# Fitting a minibinder to a DUF6922 protein

The target was a DUF6922 domain-containing protein from the Microgenomates group: MGLPKLLQPYLASYDLSKLDVERNKELIMMEILNRGDDRAMEWLGKTYTQAEMRQVVKQPRRGMWFERTLNYWCKILGVSIPRPVYKRALFNLNPGHSGRYVSENFK

The starting design was a 67-residue minibinder: MSKEQKELLKLLKRLYRKAKKKGNKDLAKEIKESIERILDEFKNYPADSPAIRYVIGWAKKELKKLN

The two are predicted to dock like this:
Amino acid sequence: MGLPKLLQPYLASYDLSKLDVERNKELIMMEILNRGDDRAMEWLGKTYTQAEMRQVVKQPRRGMWFERTLNYWCKILGVSIPRPVYKRALFNLNPGHSGRYVSENFK
Amino acid sequence: MSKEQKELLKLLKRLYRKAKKKGNKDLAKEIKESIERILDEFKNYPADSPAIRYVIGWAKKELKKLN
Repeated sequence: MGLPKLLQPYLASYDLSKLDVERNKELIMMEILNRGDDRAMEWLGKTYTQAEMRQVVKQPRRGMWFERTLNYWCKILGVSIPRPVYKRALFNLNPGHSGRYVSENFK
Repeated sequence: MSKEQKELLKLLKRLYRKAKKKGNKDLAKEIKESIERILDEFKNYPADSPAIRYVIGWAKKELKKLN
């Protein structure tokens, strides 16, 4: 199933015609939760169940999340994560990357 | 309340009423819990939280399913 073009900025490395809503749902949800605008967020709500959304934040991919973003969506979706799972999911910051992700999602 | 918050509240009220009318206790509970979590976050975040748009999208989808 094809994805709407409004998602392209948040999936910039991908050809949207080759992504599938069901097969690639973890990737799509993760990218939009981290970076999506208002239109992408509304699409996300129309597309996936809250149970599917909770599963993505409950099983976060290693190193793919900024702490503030993951913490925010866990609160919104009512998810609690064991600390080792949460810790391994956080982006491994080094001096060259410190502060690159701004906290706009937490304002 | 912001325009987005008013839109969200209106949708959630409609969805809650329809869920109760159809006897869908699970959906009604989920709506109440979503409202509570989002209102708690509004204490710490401005009215333009990304969650508002997400929940608006979810509520519109659920309303469509009940029609």

The site was mostly helical. Target residues Met41, Leu44, Met53, Tyr72, Trp73, Ile76 and Leu77 offered a nonpolar surface, accompanied by acidic Asp37, Asp38 and Glu42, polar Gln50, and basic Lys46 and Arg54. The binder met it with helices 2 and 3 and the loop between them. All structures and binding effects described here were computed, not measured.

## Mutant 1

The run began with Arg37→Phe/Asn44→Tyr/Arg53→His/Trp58→Leu. Binder Arg37 had hydrogen-bonded to the target's Ile76 backbone, Arg53 had paired with target Glu42, and Trp58 had rested on target Gly45 and Gln50. Asn44, in the binder's loop, had no lasting partner.

Introducing these replacements sharply decreased the predicted affinity, and the binder could no longer be placed reliably. Disturbing both contact helices at once may explain this, though no single replacement could be blamed.

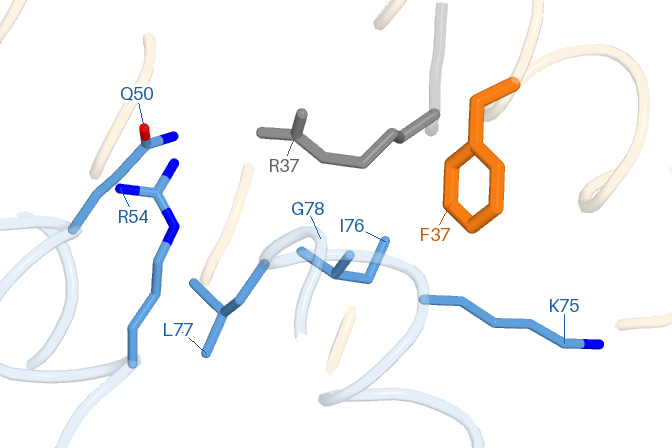
Arg37→Phe near target Arg54, Ile76 and Leu77, with the old side chain gray, the new one orange and target residues blue. These views use one predicted model apiece and draw its polar contacts as dashes; the text counts only contacts that most of the models share.

## Mutant 2

Pro50→Arg/Ala51→Tyr/Gly57→Asn/Lys61→Glu altered helix 3. Binder Pro50 and Ala51 had both met target Tyr72, Gly57 had grazed target Glu42, Gly45 and Lys46, and Lys61 had leaned on that same lysine.

In the predictions, the set appeared to compromise binding severely. No dependable arrangement emerged, perhaps because larger side chains at binder positions 50, 51 and 57 held the helix off the surface.

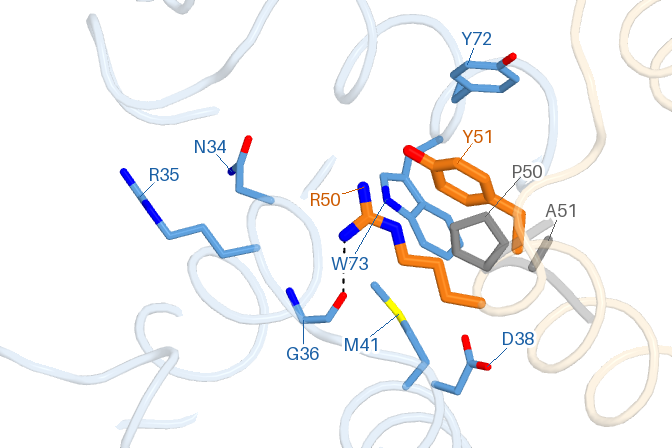
Pro50→Arg/Ala51→Tyr with target Asp38, Met41, Tyr72 and Trp73.

## Mutant 3

Next came Ser34→Asp/Tyr45→Trp/Arg53→Lys/Tyr54→Leu. Binder Ser34 had hydrogen-bonded to target Gln50, Tyr45 had touched target Tyr72, and Arg53 had bridged to target Glu42. Binder Tyr54 had spanned target Leu44, Gly45, Met53, Trp73 and Leu77.

With these changes, the modelled complex seemed more loosely bound. Leu54 fell short of target Leu77, Asp34 lost the hydrogen bond, Lys53 lacked the salt bridge, and Trp45 only brushed target Lys75. Binder Glu30 also lost its bridge to target Arg54, so several losses probably added up.

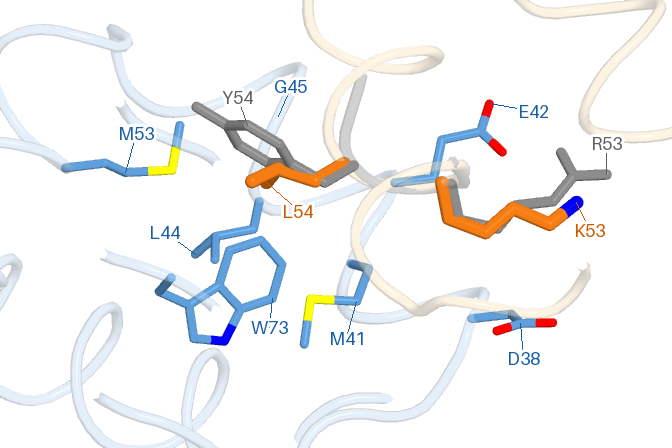
Tyr54→Leu/Arg53→Lys with target Asp38, Glu42, Leu44, Met53 and Trp73.

## Mutant 4

Trp58→Ser changed only the helix 3 residue whose indole had covered target Gly45 and Gln50.

Owing to this replacement, the predicted complex weakened greatly and had no trustworthy geometry. Glycine leaves backbone exposed for a flat ring to lie against, and serine was probably too small to cover it.

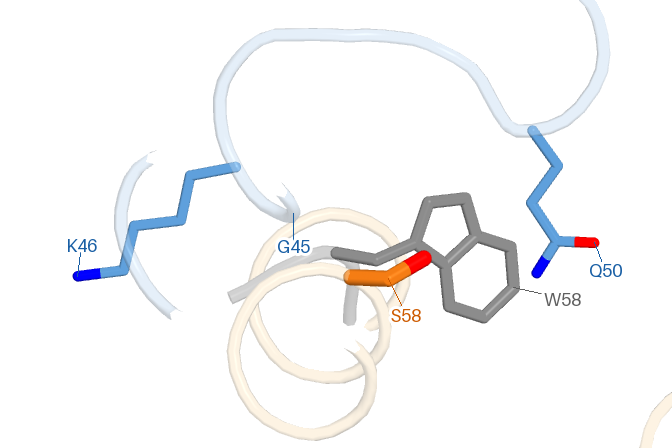
Trp58→Ser beside target Gly45, Lys46 and Gln50.

## Mutant 5

Arg37→Leu/Gly57→Leu/Lys61→Gln involved both contact helices. Binder Arg37 had lain along target Ile76, Leu77 and Gly78, while binder Gly57 and Lys61 had both approached target Lys46.

Set against the working design, still the starting sequence, this mutant came out far behind in computed affinity. Its placement was uncertain, but leucine cannot supply arginine's side-chain hydrogen bond, and at position 57 it may have crowded the target.

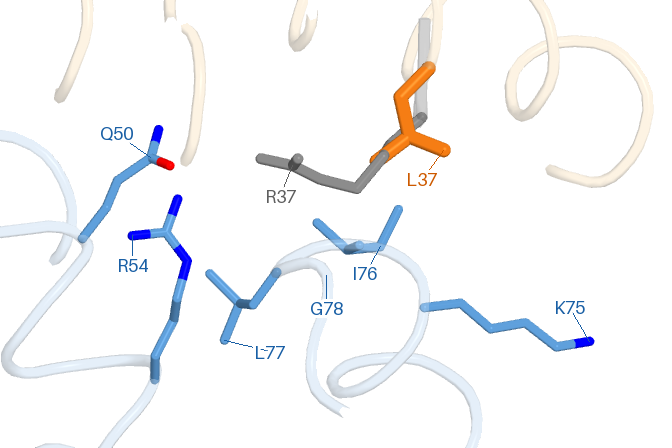
Arg37→Leu laid onto the earlier design's pose, near target Ile76, Leu77 and Gly78.

## Mutant 6

Asp48→Asn/Pro50→Leu/Arg53→Ser clustered around the start of helix 3. Binder Asp48 had lacked a steady partner, Pro50 had touched target Met41 and Tyr72, and Arg53 had engaged target Asp38 and Glu42.

Introducing the trio increased the predicted affinity, and it became the working design. Asn48 hydrogen-bonded to target Tyr72, Leu50 lay across target Asp37, Asp38 and Met41, and Ser53 stayed against Asp38. Binder Ser49 switched its hydrogen bond from target Tyr72 to Asp38. Together these adjustments seemed to outweigh the lost salt bridge to target Glu42.

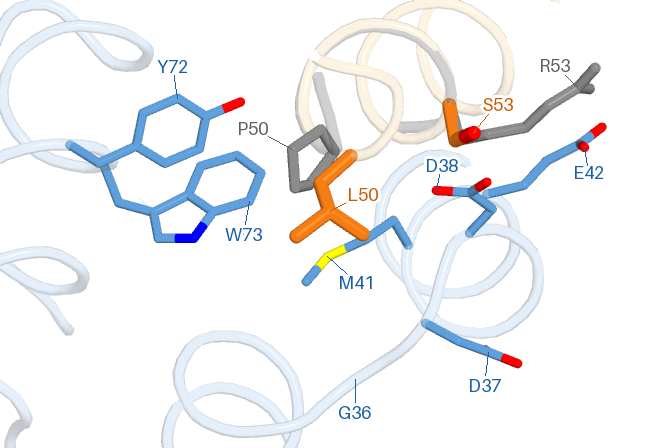
Pro50→Leu/Arg53→Ser with target Asp37, Asp38, Met41 and Glu42.

## Mutant 7

Lys61→His replaced a helix 3 lysine that had touched target Lys46 and hydrogen-bonded to the target backbone at Gly45 and Tyr48.

The replacement appeared neutral for predicted binding and was not kept. His61 bonded to the backbone of target Lys46 instead, apparently an even trade.

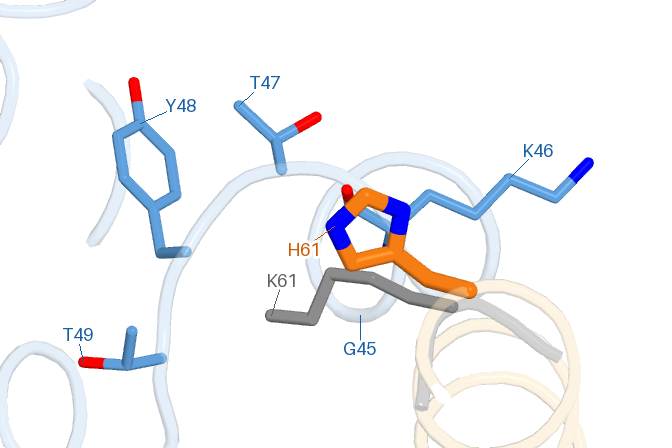
Lys61→His beside target Gly45, Lys46 and Tyr48.

## Mutant 8

This mutant carried Arg37→His/Ala51→Tyr/Tyr54→His/Ile56→His. Binder Arg37 and Ala51 had both contacted target Ile76, Tyr54 had occupied the nonpolar patch around target Trp73, and Ile56 had skimmed target Glu42.

With these replacements, the modelled complex seemed far more loosely bound, without a well-defined orientation. A smaller, more polar ring at position 54 and added bulk at 51 were plausible causes, though neither was tested alone.

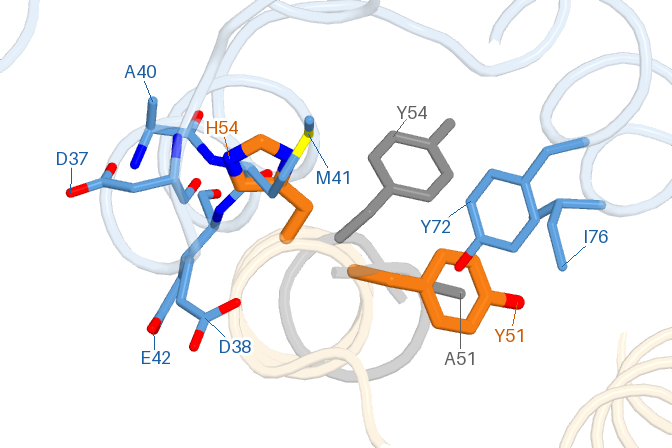
Tyr54→His/Ala51→Tyr overlaid on the earlier design's pose, with target Met41, Tyr72 and Ile76.

## Mutant 9

Lys13→Arg/Ala47→Met/Trp58→Tyr/Lys60→Glu followed. Binder Lys13, in helix 1, and Ala47, in the loop, had made no persistent contact. Trp58 had covered target Gly45 and Gln50, while Lys60 had paired with target Glu42 but sat near the target's positive Lys46.

Owing to this combination, the predicted complex strengthened greatly, and all four replacements were carried forward. Tyr58 kept the indole's partners, Met47 grazed target Tyr72 and Ile76, and binder Phe42 settled against that same pair. Arg13 stayed free, and Glu60 faced a like charge in target Glu42. Better nonpolar contact from the loop may have helped, but the contacts did not fully explain so large a gain.

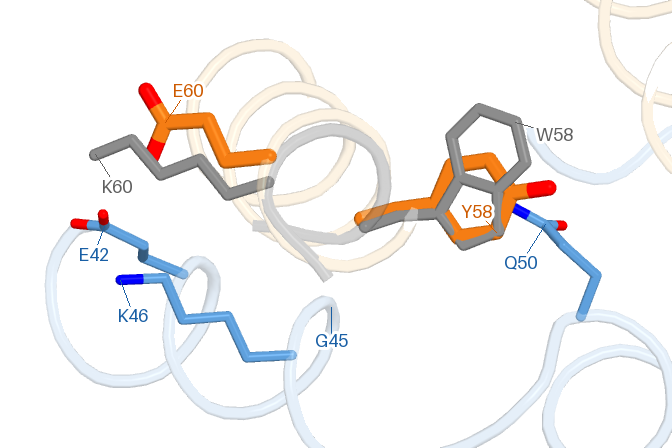
Trp58→Tyr/Lys60→Glu with target Glu42, Gly45, Lys46 and Gln50.

## Mutant 10

Gly57→Glu added a side chain where helix 3 had lightly touched target Glu42, Gly45 and Lys46.

The mutant's computed affinity came out far behind the working design's, with no credible docking. Repulsion from target Glu42 was possible, but lack of room would also account for the earlier mutants bearing asparagine or leucine here.

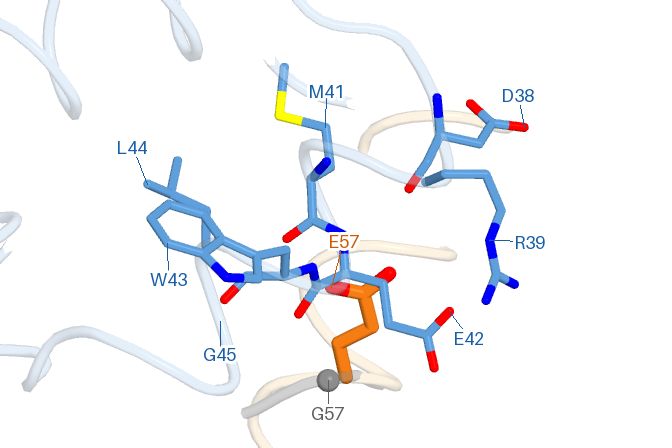
Gly57→Glu superposed on the earlier design's pose, near target Met41, Glu42 and Gly45.

## Mutant 11

Glu30→Lys reversed the charge of a helix 2 residue that had touched target Gln50 and formed a salt bridge with target Arg54.

Introducing the lysine greatly decreased the predicted affinity and left the binding mode unresolved. Most likely, attraction to the arginine had turned into repulsion.

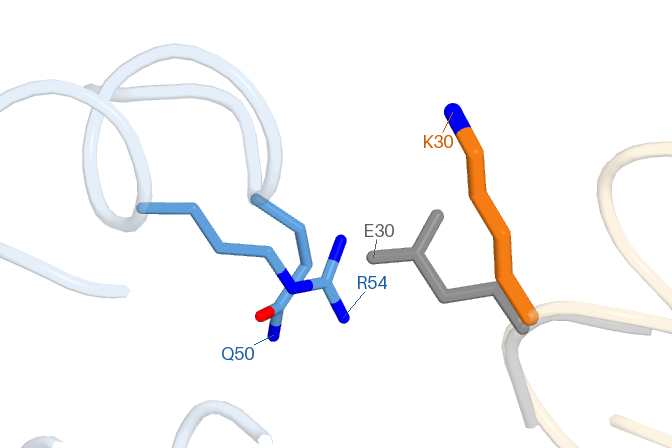
Glu30→Lys laid onto the earlier design's pose, with target Gln50 and Arg54.

## Mutant 12

Val55→Phe enlarged a helix 3 side chain that had only just reached target Ile76.

In the predictions, this appeared to boost binding, and Phe55 joined the working design. Its ring pressed against target Ile76, probably filling space that valine had left open. Hydrogen bonds also returned from binder Ser34 to target Gln50 and from binder Asn48 to target Tyr72, although binder Tyr54 lost touch with target Met41.

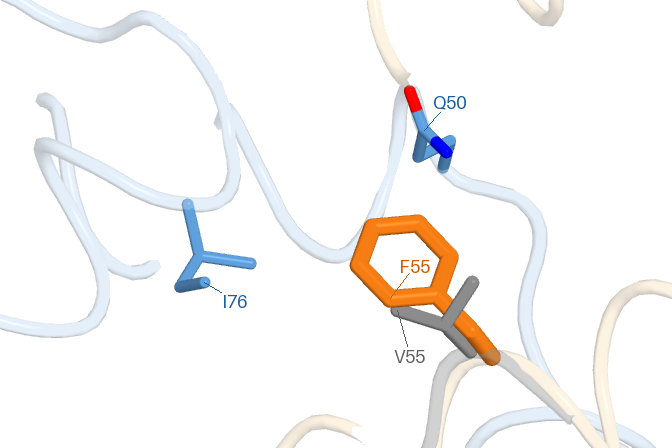
Val55→Phe with target Gln50 and Ile76.

## Mutant 13

The next set was Arg37→Tyr/Tyr54→Trp/Tyr58→Glu/Lys61→Tyr. Binder Arg37 and Lys61 had hydrogen-bonded to the target backbone, Tyr54 had filled the nonpolar patch, and Tyr58 had lain over target Gly45 and Gln50.

With this set, the modelled complex seemed much more loosely bound, and no new contacts could be trusted. Losing the ring at 58 echoed mutant 4, though the other replacements may have contributed.

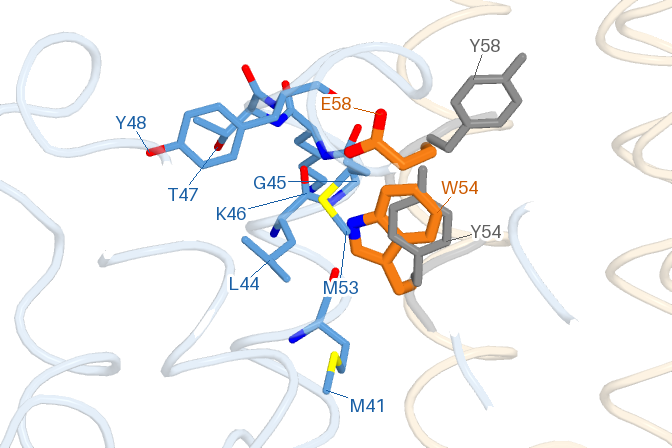
Tyr54→Trp/Tyr58→Glu overlaid on the earlier design's pose, with target Leu44, Gly45 and Met53.

## Mutant 14

Lys61→Asn put a short amide where the lysine had reached the backbone of target Gly45 and Tyr48.

The predicted complex stayed about as strong as before, and the working design kept lysine. Asn61 bonded to the target's Lys46 backbone, as histidine had, and binder Arg37 gained a hydrogen bond to target Gln50. This stretch of backbone seemed to accept various donors.

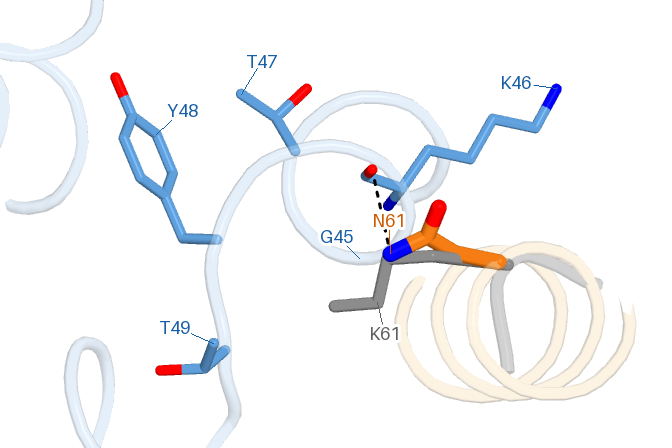
Lys61→Asn beside target Gly45, Lys46 and Tyr48.

## Mutant 15

Leu50→Asp exchanged the helix 3 leucine that had rested on target Asp37, Asp38 and Met41.

Against the working design, the mutant came out behind in predicted affinity. Asp50 still touched target Met41 but brought negative charge close to target Asp38, and binder Asn48 lost its hydrogen bonding to target Tyr72. Repulsion probably unsettled this end of the helix.

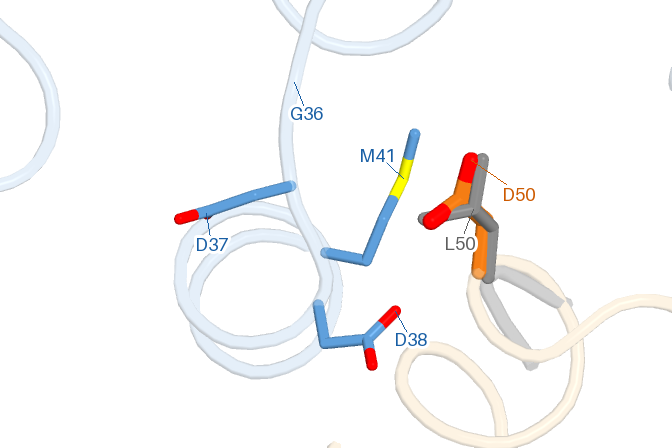
Leu50→Asp with target Asp37, Asp38 and Met41.

## Mutant 16

Lys3→Glu/Glu30→Met/Tyr58→Trp/Lys61→Asn spanned all three helices. Binder Lys3 had lacked a regular partner, Glu30 and Tyr58 had both met target Gln50, and Lys61 had bonded to the target backbone.

Introducing them decreased the computed affinity. Met30 and Trp58 kept their predecessors' partners, and the binder newly reached target Asn105 and Phe106, but binder Ser34 and Asn48 each lost a hydrogen bond. Since Lys61→Asn alone had been neutral, the cost probably lay among the other replacements.

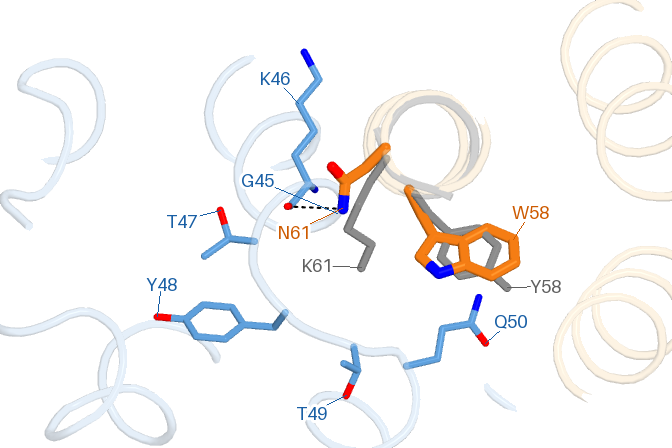
Lys61→Asn/Tyr58→Trp with target Gly45, Lys46, Tyr48 and Gln50.

## Mutant 17

Glu30→Gln/Tyr54→Val/Ile56→Lys/Tyr58→Ser replaced both helix 3 tyrosines, which had shared target Gly45. Binder Glu30 had touched target Gln50, and Ile56 had brushed target Glu42.

In the predictions, the combination appeared to compromise binding badly. Val54 met target Met41, Met53 and Trp73 but missed Leu44, Gly45 and Leu77. Ser58 no longer reached target Gln50, and binder Gln30 and Lys56 made only glancing contact. The loss of both rings was the likeliest cause.

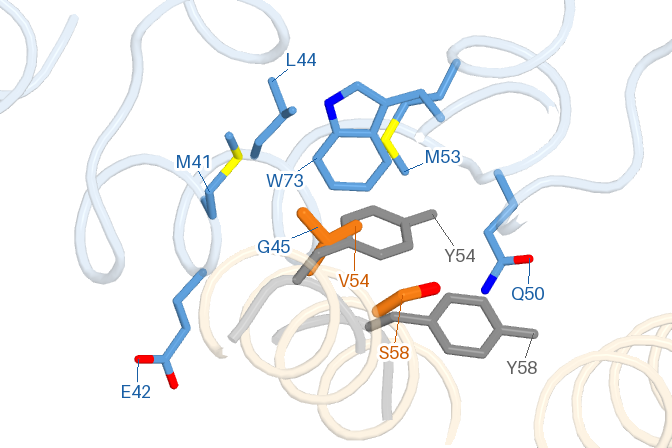
Tyr54→Val/Tyr58→Ser with target Met41, Gly45, Gln50, Met53 and Trp73.

## Mutant 18

Tyr45→Asp/Met47→Leu/Leu50→Ile/Tyr58→Gln changed the loop and helix 3. Binder Tyr45 had no stable partner by then, Met47 had touched target Ile76, Leu50 had covered target Asp37, Asp38 and Met41, and Tyr58 had met target Gly45 and Gln50.

With these replacements, the modelled complex seemed far more loosely bound, even though Asp45 paired with target Arg68 and Gln58 hydrogen-bonded to the target backbone. Leu47 shifted to target Arg68 and Tyr72, and Ile50 retained only target Met41. The new polar contacts apparently could not repay the lost packing.

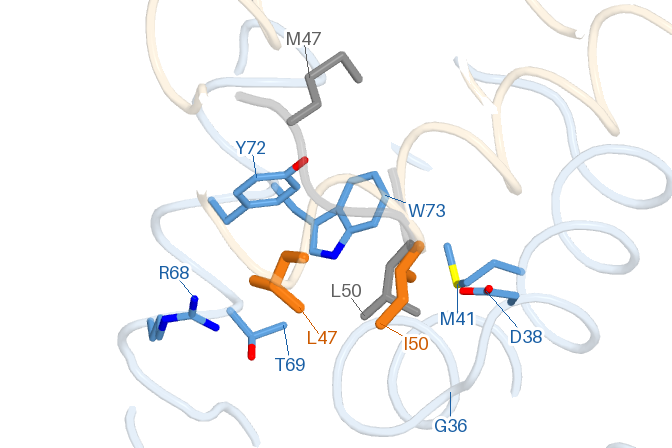
Leu50→Ile/Met47→Leu with target Asp38, Met41, Arg68 and Tyr72.

## The final design and what the target wants

Mutant 12 was the best design overall: MSKEQKELLKLLRRLYRKAKKKGNKDLAKEIKESIERILDEFKNYPMNSLAISYFIGYAEKELKKLN

It carried Lys13→Arg/Ala47→Met/Asp48→Asn/Pro50→Leu/Arg53→Ser/Val55→Phe/Trp58→Tyr/Lys60→Glu and was predicted to bind far better than the start. In its confidently modelled interface, binder Glu60 also formed a salt bridge with target Lys46.

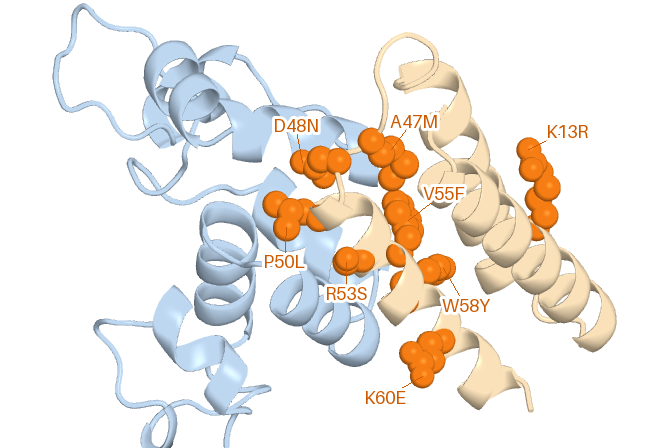
The whole final complex, with the target pale blue, the binder pale orange and side chains that differ from the start as orange spheres.

The predictions favored an aromatic face on binder helix 3: Tyr54 in the patch around target Met53 and Trp73, Phe55 against target Ile76, and a ring at 58 over target Gly45 and Gln50. Single replacements supported positions 55 and 58, whereas 54 changed only in combinations. Beside these rings they favored glycine at 57, leucine over aspartate at 50 and, less certainly, a small residue at 51.

Around that core, the favored design set nonpolar Phe42 and Met47 against target Ile76, and made hydrogen bonds from Ser34, Arg37, Asn48 and Ser49 to target Gln50, the Ile76 backbone, Tyr72 and Asp38, respectively. Binder position 61 accepted lysine, histidine or asparagine about equally. The predictions argued against shrinking the binder's central rings, adding bulk at 57, or placing a positive charge at 30 near target Arg54 or a negative one at 50 near target Asp38.